Mutating a minibinder against type VI secretion system protein ImpM

The target is the type VI secretion system protein ImpM from Burkholderiales, or possibly one domain of it.

Target sequence: MSGLEDWLSPPAGGPGGGAGPAWFGKLPALGDFAHRRGSDQFNAMLDAWLQRALPASRARLQDGWAQAYASAPLWSFAFFPGVCGEEAYAGVLMSSVDRVGRYFPLTVYTEVPYTRALLRELQRPGDGWYHYVHQALPQVLNTQFTHEQFEALLAGAPPPPGDADALDLGVQVDWSAVFQQALPLVLPSVGSAVDTLGLDLMAHYLRGATLWWAPMPGGVTVMRAFKGLPAPESYTEMLNVVV

Starting binder sequence: DDEAEEYAEEIVSLIEQMDENWNSGNLTGFFSAAGKLSELLEEIKERADDDDDDDDFLRELLRLLTRDFRRRRRRR

Here is the predicted structure of the unmutated complex.
Amino acid sequence: MSGLEDWLSPPAGGPGGGAGPAWFGKLPALGDFAHRRGSDQFNAMLDAWLQRALPASRARLQDGWAQAYASAPLWSFAFFPGVCGEEAYAGVLMSSVDRVGRYFPLTVYTEVPYTRALLRELQRPGDGWYHYVHQALPQVLNTQFTHEQFEALLAGAPPPPGDADALDLGVQVDWSAVFQQALPLVLPSVGSAVDTLGLDLMAHYLRGATLWWAPMPGGVTVMRAFKGLPAPESYTEMLNVVV
Amino acid sequence: DDEAEEYAEEIVSLIEQMDENWNSGNLTGFFSAAGKLSELLEEIKERADDDDDDDDFLRELLRLLTRDFRRRRRRR
């Protein structure tokens, strides 16, 4: 079908080759891996991780694997600078499958150019980007849902975190110098002081880390954090969450 | 004077709690301390917006933060 080839060869022009967040992985409407609007570097990193994590999880869970994989929650994530280049990423990972029944997650993600904006979103979650993608992503698993409908749904996503009031053109704090050399903080305003002490300090600690969270029954949210991407053993635990 | 000191001591204490919890892998504690710090900083901002001499208060607070970080790091 020429439609599949169109998806695998995104059109020239336009920001990111279309509208909406990037995605990579498998979905039931397609017969093999597919991707749109993403970076080759991010997709290669994610693929390399899952190619190790999926076999390890199958080996650990054995006969229980398919049920755990199918029942796994959607995992929202935040990847901070240092994980994949210097950009931050917001995303959601869902257990998925292709048209011929081969298992591989579908990941929807977007680059967030501003770590402080991502942190604000995490502190004050609402009806924004993460919520929209959480509502959208499971619809792909309906056998009647087409890849054109998936793309149309993604095109409706609200702006990613941080773009609206966005640029912190201000001071980057060298926290190592503050802690080790007692250098003074030089801040342009009261508002900048609040943001700098709170958000930039947290961004300092989270450099190179990934945060993952999933809502669970009873209103509890499970959160995991890792230096880099989760080890294969940790991915296995993310399939079979114990509250 | 005493008020800036109290804020500085609490801010330094919360940052130290963040550092300790992060290094020990206690993510719940890390984010709890970070949330308390964020609330405290918003309180400072609201107070500063109500007073025309806010710059003097903030300069004293920043000076005290630098001093208190050196004291606590050296006593480690």

Every structure here, and every gain, loss or lack of change, is computed rather than measured.

The first candidate changes the binder's phenylalanine 31 to tryptophan and lysine 45 to leucine, and it scores far below the starting design. Both positions are on the second helix, where Phe31 lies against target Leu211 and Lys45 against target Val194. The mutant cannot be placed reliably on the target. The larger ring may not fit, but its effect cannot be separated from that of the leucine.

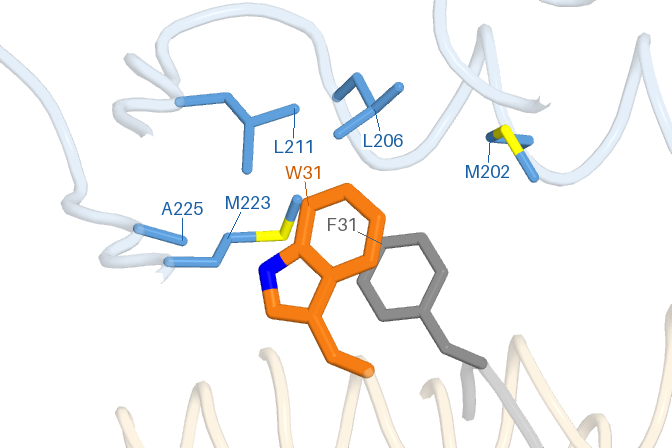
Phenylalanine 31 to tryptophan, with the old side chain in gray, the new one in orange, and target Met202, Leu206, Leu211, Met223 and Ala225 in blue. Each close-up shows one of several predicted models, with close polar atoms joined by dashes; the text goes by what most predictions agree on, which may be fewer bonds.

Serine 38 to asparagine, in the middle of the second helix, makes the modelled interaction stronger. Serine only grazes target Gln123, whereas the longer amide also brushes Gly198, Leu199 and Met202, so it probably fills this space better while staying polar. Binder Phe31 picks up target Met202, although binder Lys45 and Arg73 lose their contacts with target Val194 and Phe179. This becomes the working design.

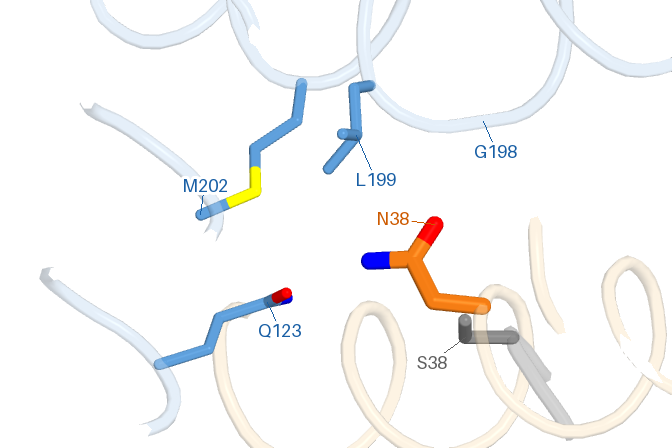
Serine 38 to asparagine, beside target Gln123, Gly198, Leu199 and Met202.

Changing isoleucine 15 to alanine and aspartate 19 to glutamate has a negative predicted effect. On the first helix, Ile15 rests on target Phe179 and Leu201, and alanine keeps only a faint touch on Leu201. Glutamate still lies against target Tyr205 but lacks the hydrogen bond that aspartate makes to it. Either loss could matter, and neither mutation is kept.

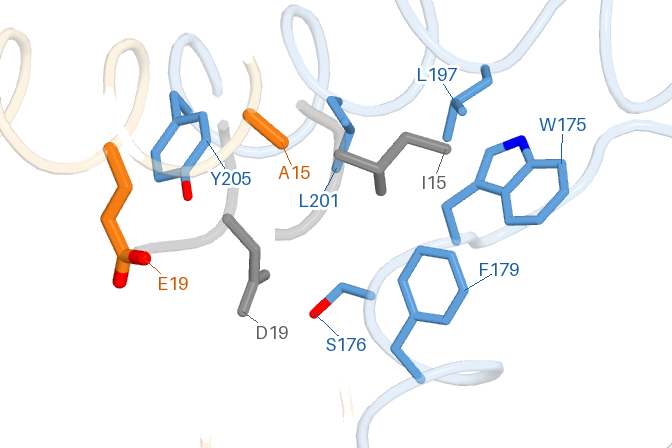
Isoleucine 15 to alanine and aspartate 19 to glutamate, with target residues including Phe179, Leu201 and Tyr205.

With aspartate 19 to isoleucine and leucine 41 to glutamate, the candidate ranks far worse than the working design. Ile19 contacts target Phe179 and Tyr205 but cannot supply the hydrogen bond. On the second helix, Leu41 sits against target Val194 and Leu197; glutamate leaves Leu197 and comes close to target Asp195. I suspect that an acid on a hydrophobic patch, next to another acid, costs more than its new hydrogen bond to the backbone of target Gly198 returns, though the isoleucine may contribute too.

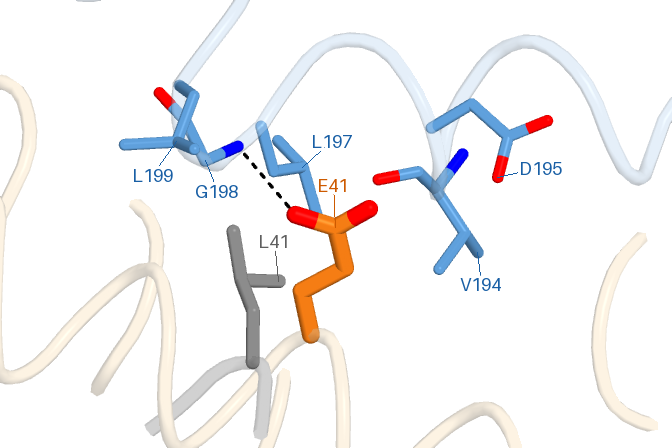
Leucine 41 to glutamate, near target Val194, Asp195, Leu197, Gly198 and Leu199.

Leucine 41 to methionine, leucine 65 to phenylalanine and arginine 67 to glutamate together leave the modelled interaction essentially unchanged. Methionine, flexible and nonpolar, preserves the contacts with target Val194 and Leu197. On the third helix, Phe65 settles against target Leu185 and Leu197, where leucine only skims the latter, and position 67 has no lasting contact with either side chain. The extra packing brings no net predicted gain, so the working design stays as it is.

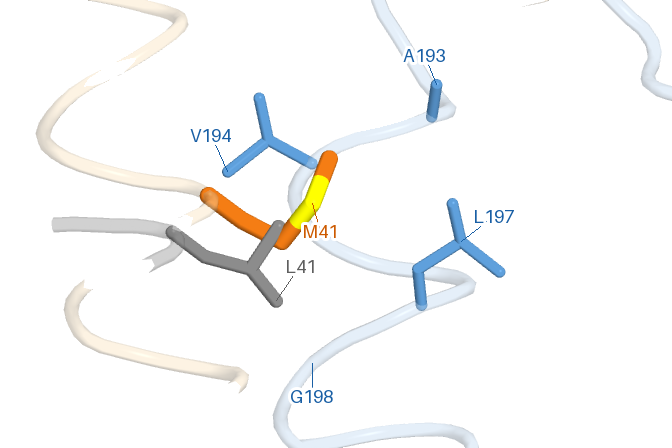
Leucine 41 to methionine, near target Ala193, Val194, Leu197 and Gly198.

Threonine 66 to isoleucine, by itself, scores far below the working design. The threonine, on the third helix, makes only glancing contact with target Pro184 and Leu185, and the mutant has no dependable binding arrangement. Such light contacts do not explain so large a drop.

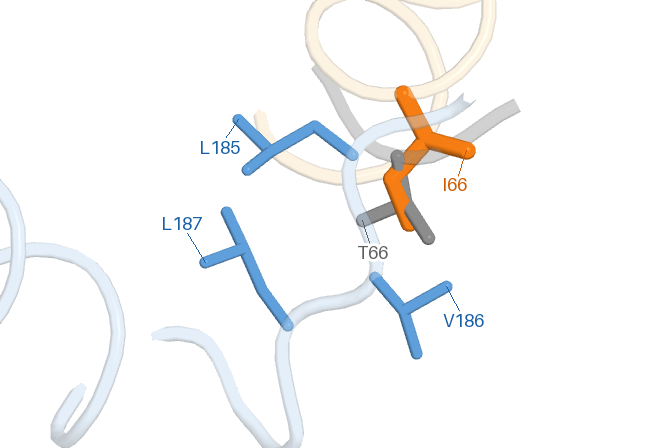
Threonine 66 to isoleucine, superimposed on the earlier design's pose, with target Leu185, Val186 and Leu187.

Mutating phenylalanine 30 to tyrosine is expected to reduce affinity greatly. Phe30, early in the second helix, lies against target Met202 and Tyr205, and with tyrosine the binder's placement becomes uncertain. The only addition is a hydroxyl, which suggests that the tip of the ring has either no spare room or no partner for a polar group.

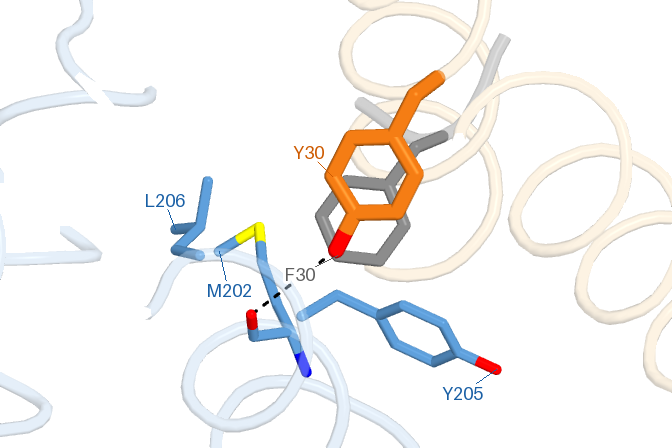
Phenylalanine 30 to tyrosine, beside target Met202, Tyr205 and Leu206.

The next candidate combines methionine 18 to arginine, leucine 27 to isoleucine and alanine 34 to serine, and it ranks worse. In the working design, Met18 contacts target Leu201, Leu27 contacts target Ala225 and Phe226, and Ala34 lightly meets target Gln123 and Met202. The mutant docks differently: Arg18 hydrogen bonds to the backbone of target Arg99 and leans on Thr143, Ser34 meets target Val97, and Ile27 just reaches target Ala70. Putting polar groups on a hydrophobic face may disfavor the original arrangement, but no single mutation can be blamed.

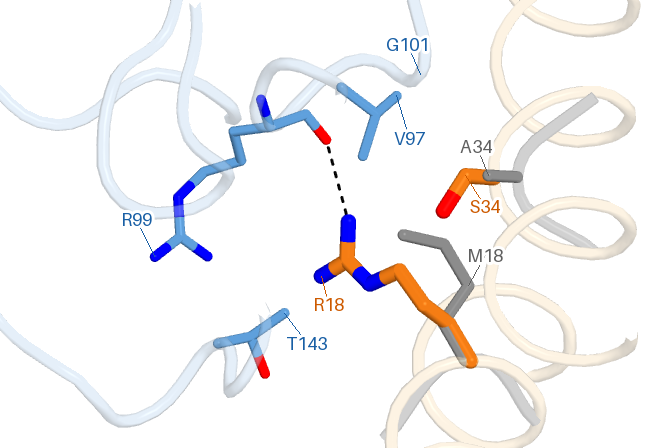
Methionine 18 to arginine and alanine 34 to serine, with the old binder overlaid on the new pose beside target Val97, Arg99, Gly101 and Thr143.

For aspartate 19 to serine, threonine 66 to isoleucine and phenylalanine 69 to methionine, the predicted effect is positive, and all three enter the working design. Ser19 gives up the hydrogen bond to target Tyr205 and hardly reaches that residue, so the bond is evidently dispensable here. Ile66 lightly contacts target Val178, Phe179 and Leu185, while Met69 takes over the packing on target Phe179. Along the same helix, Arg59 gains target Val190, and Arg70 moves from target Ala182 to Gln181. The isoleucine that scores so poorly alone is acceptable in this company, perhaps because a flexible methionine nearby lets the third helix settle differently.

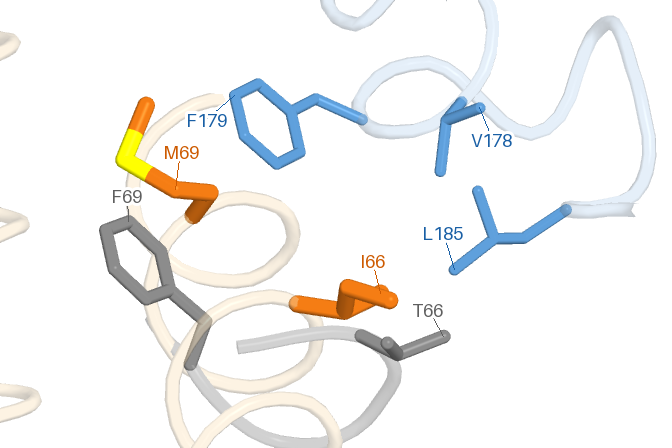
Threonine 66 to isoleucine and phenylalanine 69 to methionine, with the old binder overlaid on the new pose beside target Val178, Phe179 and Leu185.

Leucine 27 to lysine, leucine 37 to phenylalanine and isoleucine 66 to leucine make the modelled interaction much weaker. Beforehand, Leu27 lies across target strand residues Met223, Arg224 and Ala225, Leu37 covers target Gly198, and Ile66 is only lightly engaged. No trustworthy complex emerges afterward. A lysine beside the target's arginine and a bulky ring over its glycine are both plausible liabilities, but they are not tested separately.

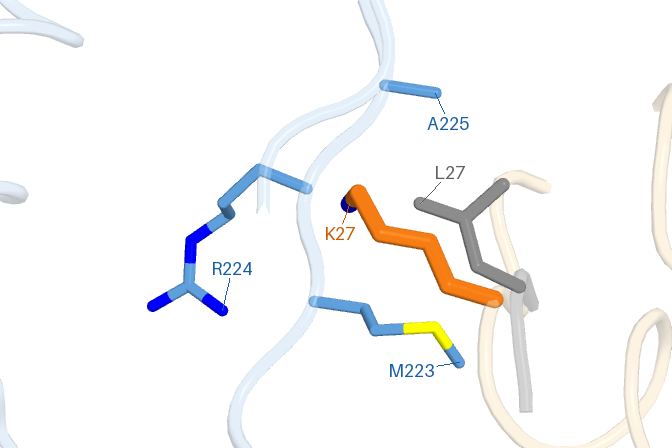
Leucine 27 to lysine, superimposed on the earlier design's pose, with target Met223, Arg224 and Ala225.

Leucine 58 to serine, near the start of the third helix, ranks far worse. Serine still contacts target Val190, as leucine does, but offers it much less nonpolar surface. Farther away, binder Ile15 loses target Phe179 and binder Leu37 loses target Gly198, while binder Trp22 gains target Lys227. The leucine may therefore help to seat the whole binder.

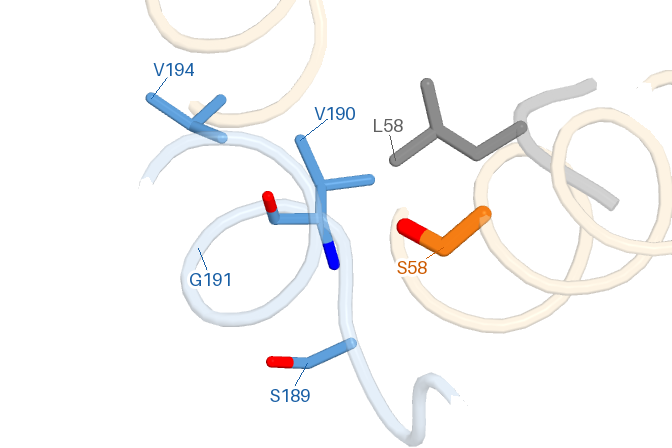
Leucine 58 to serine, near target Ser189, Val190, Gly191 and Val194.

The pair of threonine 28 to lysine and lysine 45 to methionine scores above the working design and is carried forward. Thr28 grazes target Met223, whereas Lys28 has no consistent partner at this stage. Lys45 by now forms a salt bridge with target Asp195, which methionine trades for packing against Gly191, Val194 and Asp195. Binder Leu58 also gains target Val194. Better nonpolar coverage around that valine is my reading of the gain, although the methionine is not tested alone.

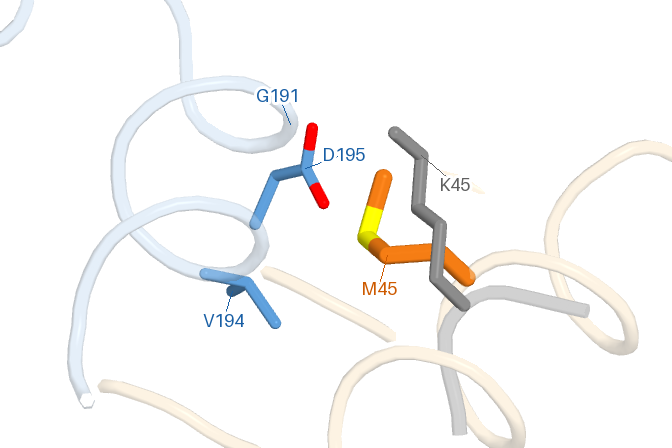
Lysine 45 to methionine, beside target Gly191, Val194 and Asp195.

Leucine 27 to alanine is expected to enhance affinity, and it too is kept. Despite its size, alanine retains the contacts with target Met223, Arg224 and Ala225. Its neighbor Lys28 now hydrogen bonds to the backbone of target Thr221, and binder Phe31 adds target Leu206. A smaller side chain probably lets this end of the second helix sit more snugly against the target's strand.

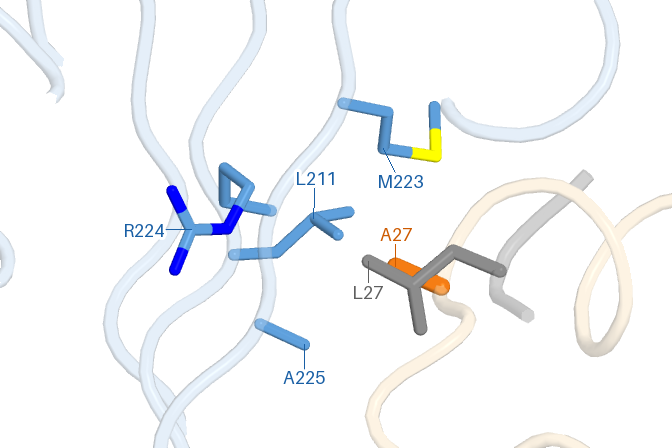
Leucine 27 to alanine, with target Leu211, Met223, Arg224 and Ala225.

Combining leucine 41 to phenylalanine, leucine 61 to valine and arginine 70 to tyrosine has a strongly negative predicted effect. In the working design, Leu41 rests on target Leu197, Leu61 skims target Val194, and Arg70 hydrogen bonds to the backbone of target Val178 while lying along Phe179 and Gln181. The mutant's position is too uncertain for its contacts to be read. Crowding at position 41 or losing the arginine's hydrogen bond could each contribute.

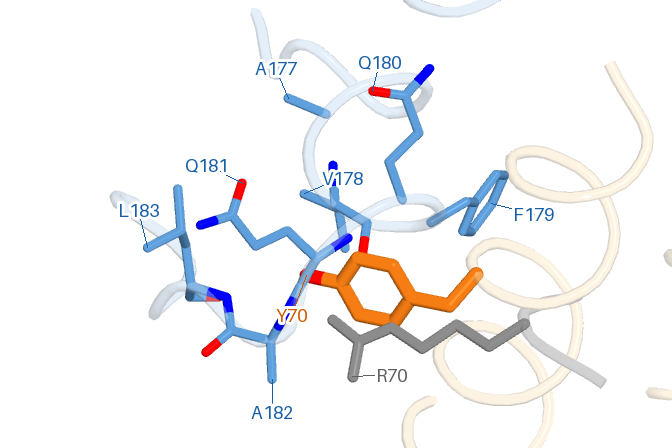
Arginine 70 to tyrosine, superimposed on the earlier design's pose, with target residues Ala177 through Leu183.

With phenylalanine 31 to lysine, the modelled interaction gets far weaker. Phe31 is surrounded by target Gln123, Met202, Leu206, Leu211 and Met223, and its backbone hydrogen bonds to Gln123. The lysine mutant finds no convincing fit, presumably because it removes the ring from a largely hydrophobic pocket and offers a charge in its place.

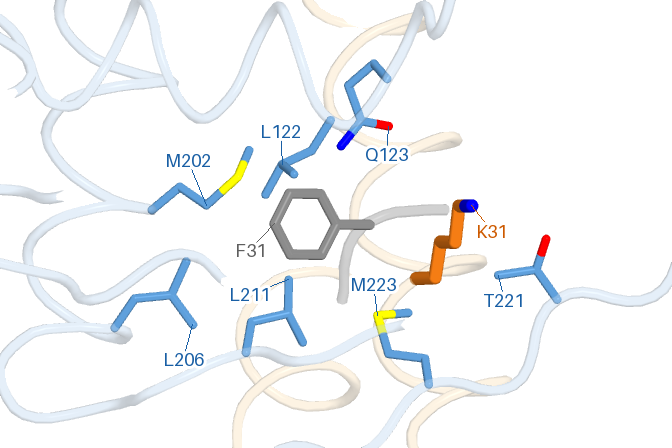
Phenylalanine 31 to lysine, among target residues including Gln123, Met202, Leu206, Leu211 and Met223.

Isoleucine 15 to alanine, this time alone, scores far below the working design. Firm contact with target Phe179 and Leu201 gives way to slight contact with Leu201 and Tyr205. Binder Ser19 gains target Tyr205, but binder Met18 loses it, and binder Asn38 loses its hydrogen bond to target Gln123 and its contact with Leu199. The bulk of the isoleucine seems to support the interface well beyond its own neighbors.

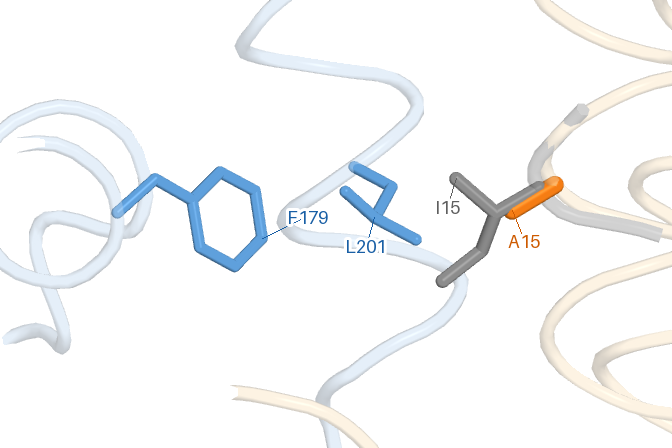
Isoleucine 15 to alanine, beside target Phe179 and Leu201.

Tryptophan 22 to arginine is expected to reduce affinity sharply. From the end of the first helix, the indole spans target Tyr205, Leu206, Ala209 and Ala225. With arginine, no well-defined complex is predicted. A flexible, charged side chain is likely a poor substitute for a broad ring on this mostly nonpolar surface.

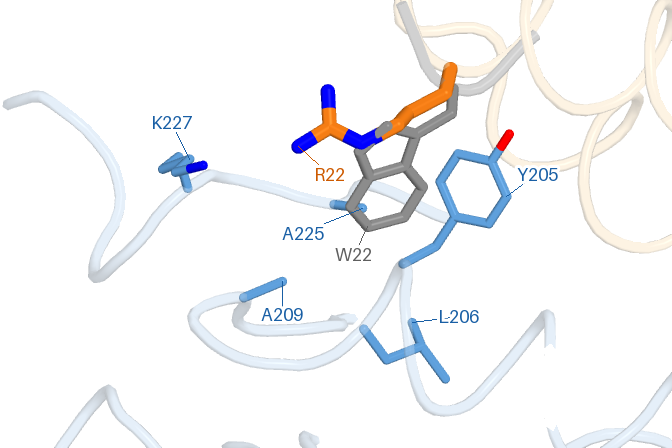
Tryptophan 22 to arginine, superimposed on the earlier design's pose, with target Tyr205, Leu206, Ala209, Ala225 and Lys227.

The best design overall is the one reached with leucine 27 to alanine. It also carries aspartate 19 to serine, threonine 28 to lysine, serine 38 to asparagine, lysine 45 to methionine, threonine 66 to isoleucine and phenylalanine 69 to methionine. It ranks far better than the starting design, and its interface is predicted with confidence.

Final binder sequence: DDEAEEYAEEIVSLIEQMSENWNSGNAKGFFSAAGKLNELLEEIMERADDDDDDDDFLRELLRLLIRDMRRRRRRR

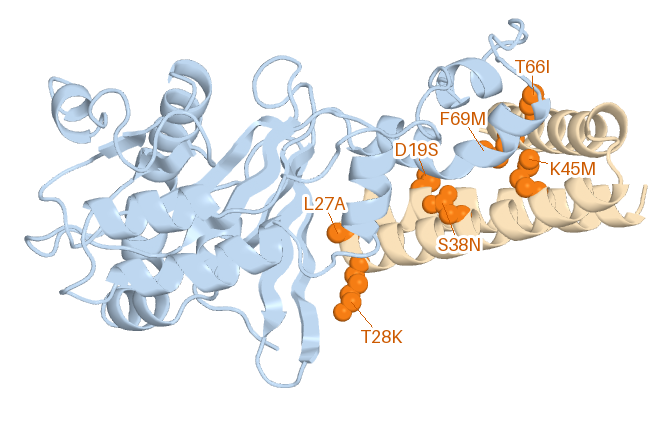
The whole final complex, with the target in pale blue, the binder in pale orange and the side chains that differ from the start as orange spheres.

Against this target, the predictions favor a broad hydrophobic face built from all three binder helices. Its aromatic center is Trp22, Phe30 and Phe31, which together cover target Met202, Tyr205, Leu206 and Leu211. Sizable aliphatic side chains are preferred at binder position 15, against target Phe179 and Leu201, and at positions 41, 45 and 58, along the target helix bearing Val194 and Leu197. A small residue suits position 27, facing the target strand at Met223 to Ala225, and asparagine suits position 38, beside target Gln123. Binder Ile66, Met69 and Arg70 gather around target Phe179, with the caveat that the isoleucine is favored only together with binder Ser19 and Met69.

The predictions argue against charges at binder positions 22 and 31, a hydroxyl on the ring at 30, small side chains at 15 and 58, and probably an acid at 41 near target Asp195. They tolerate giving up the hydrogen bond to target Tyr205 and the salt bridge to Asp195, which suggests that well-fitted nonpolar packing should come first.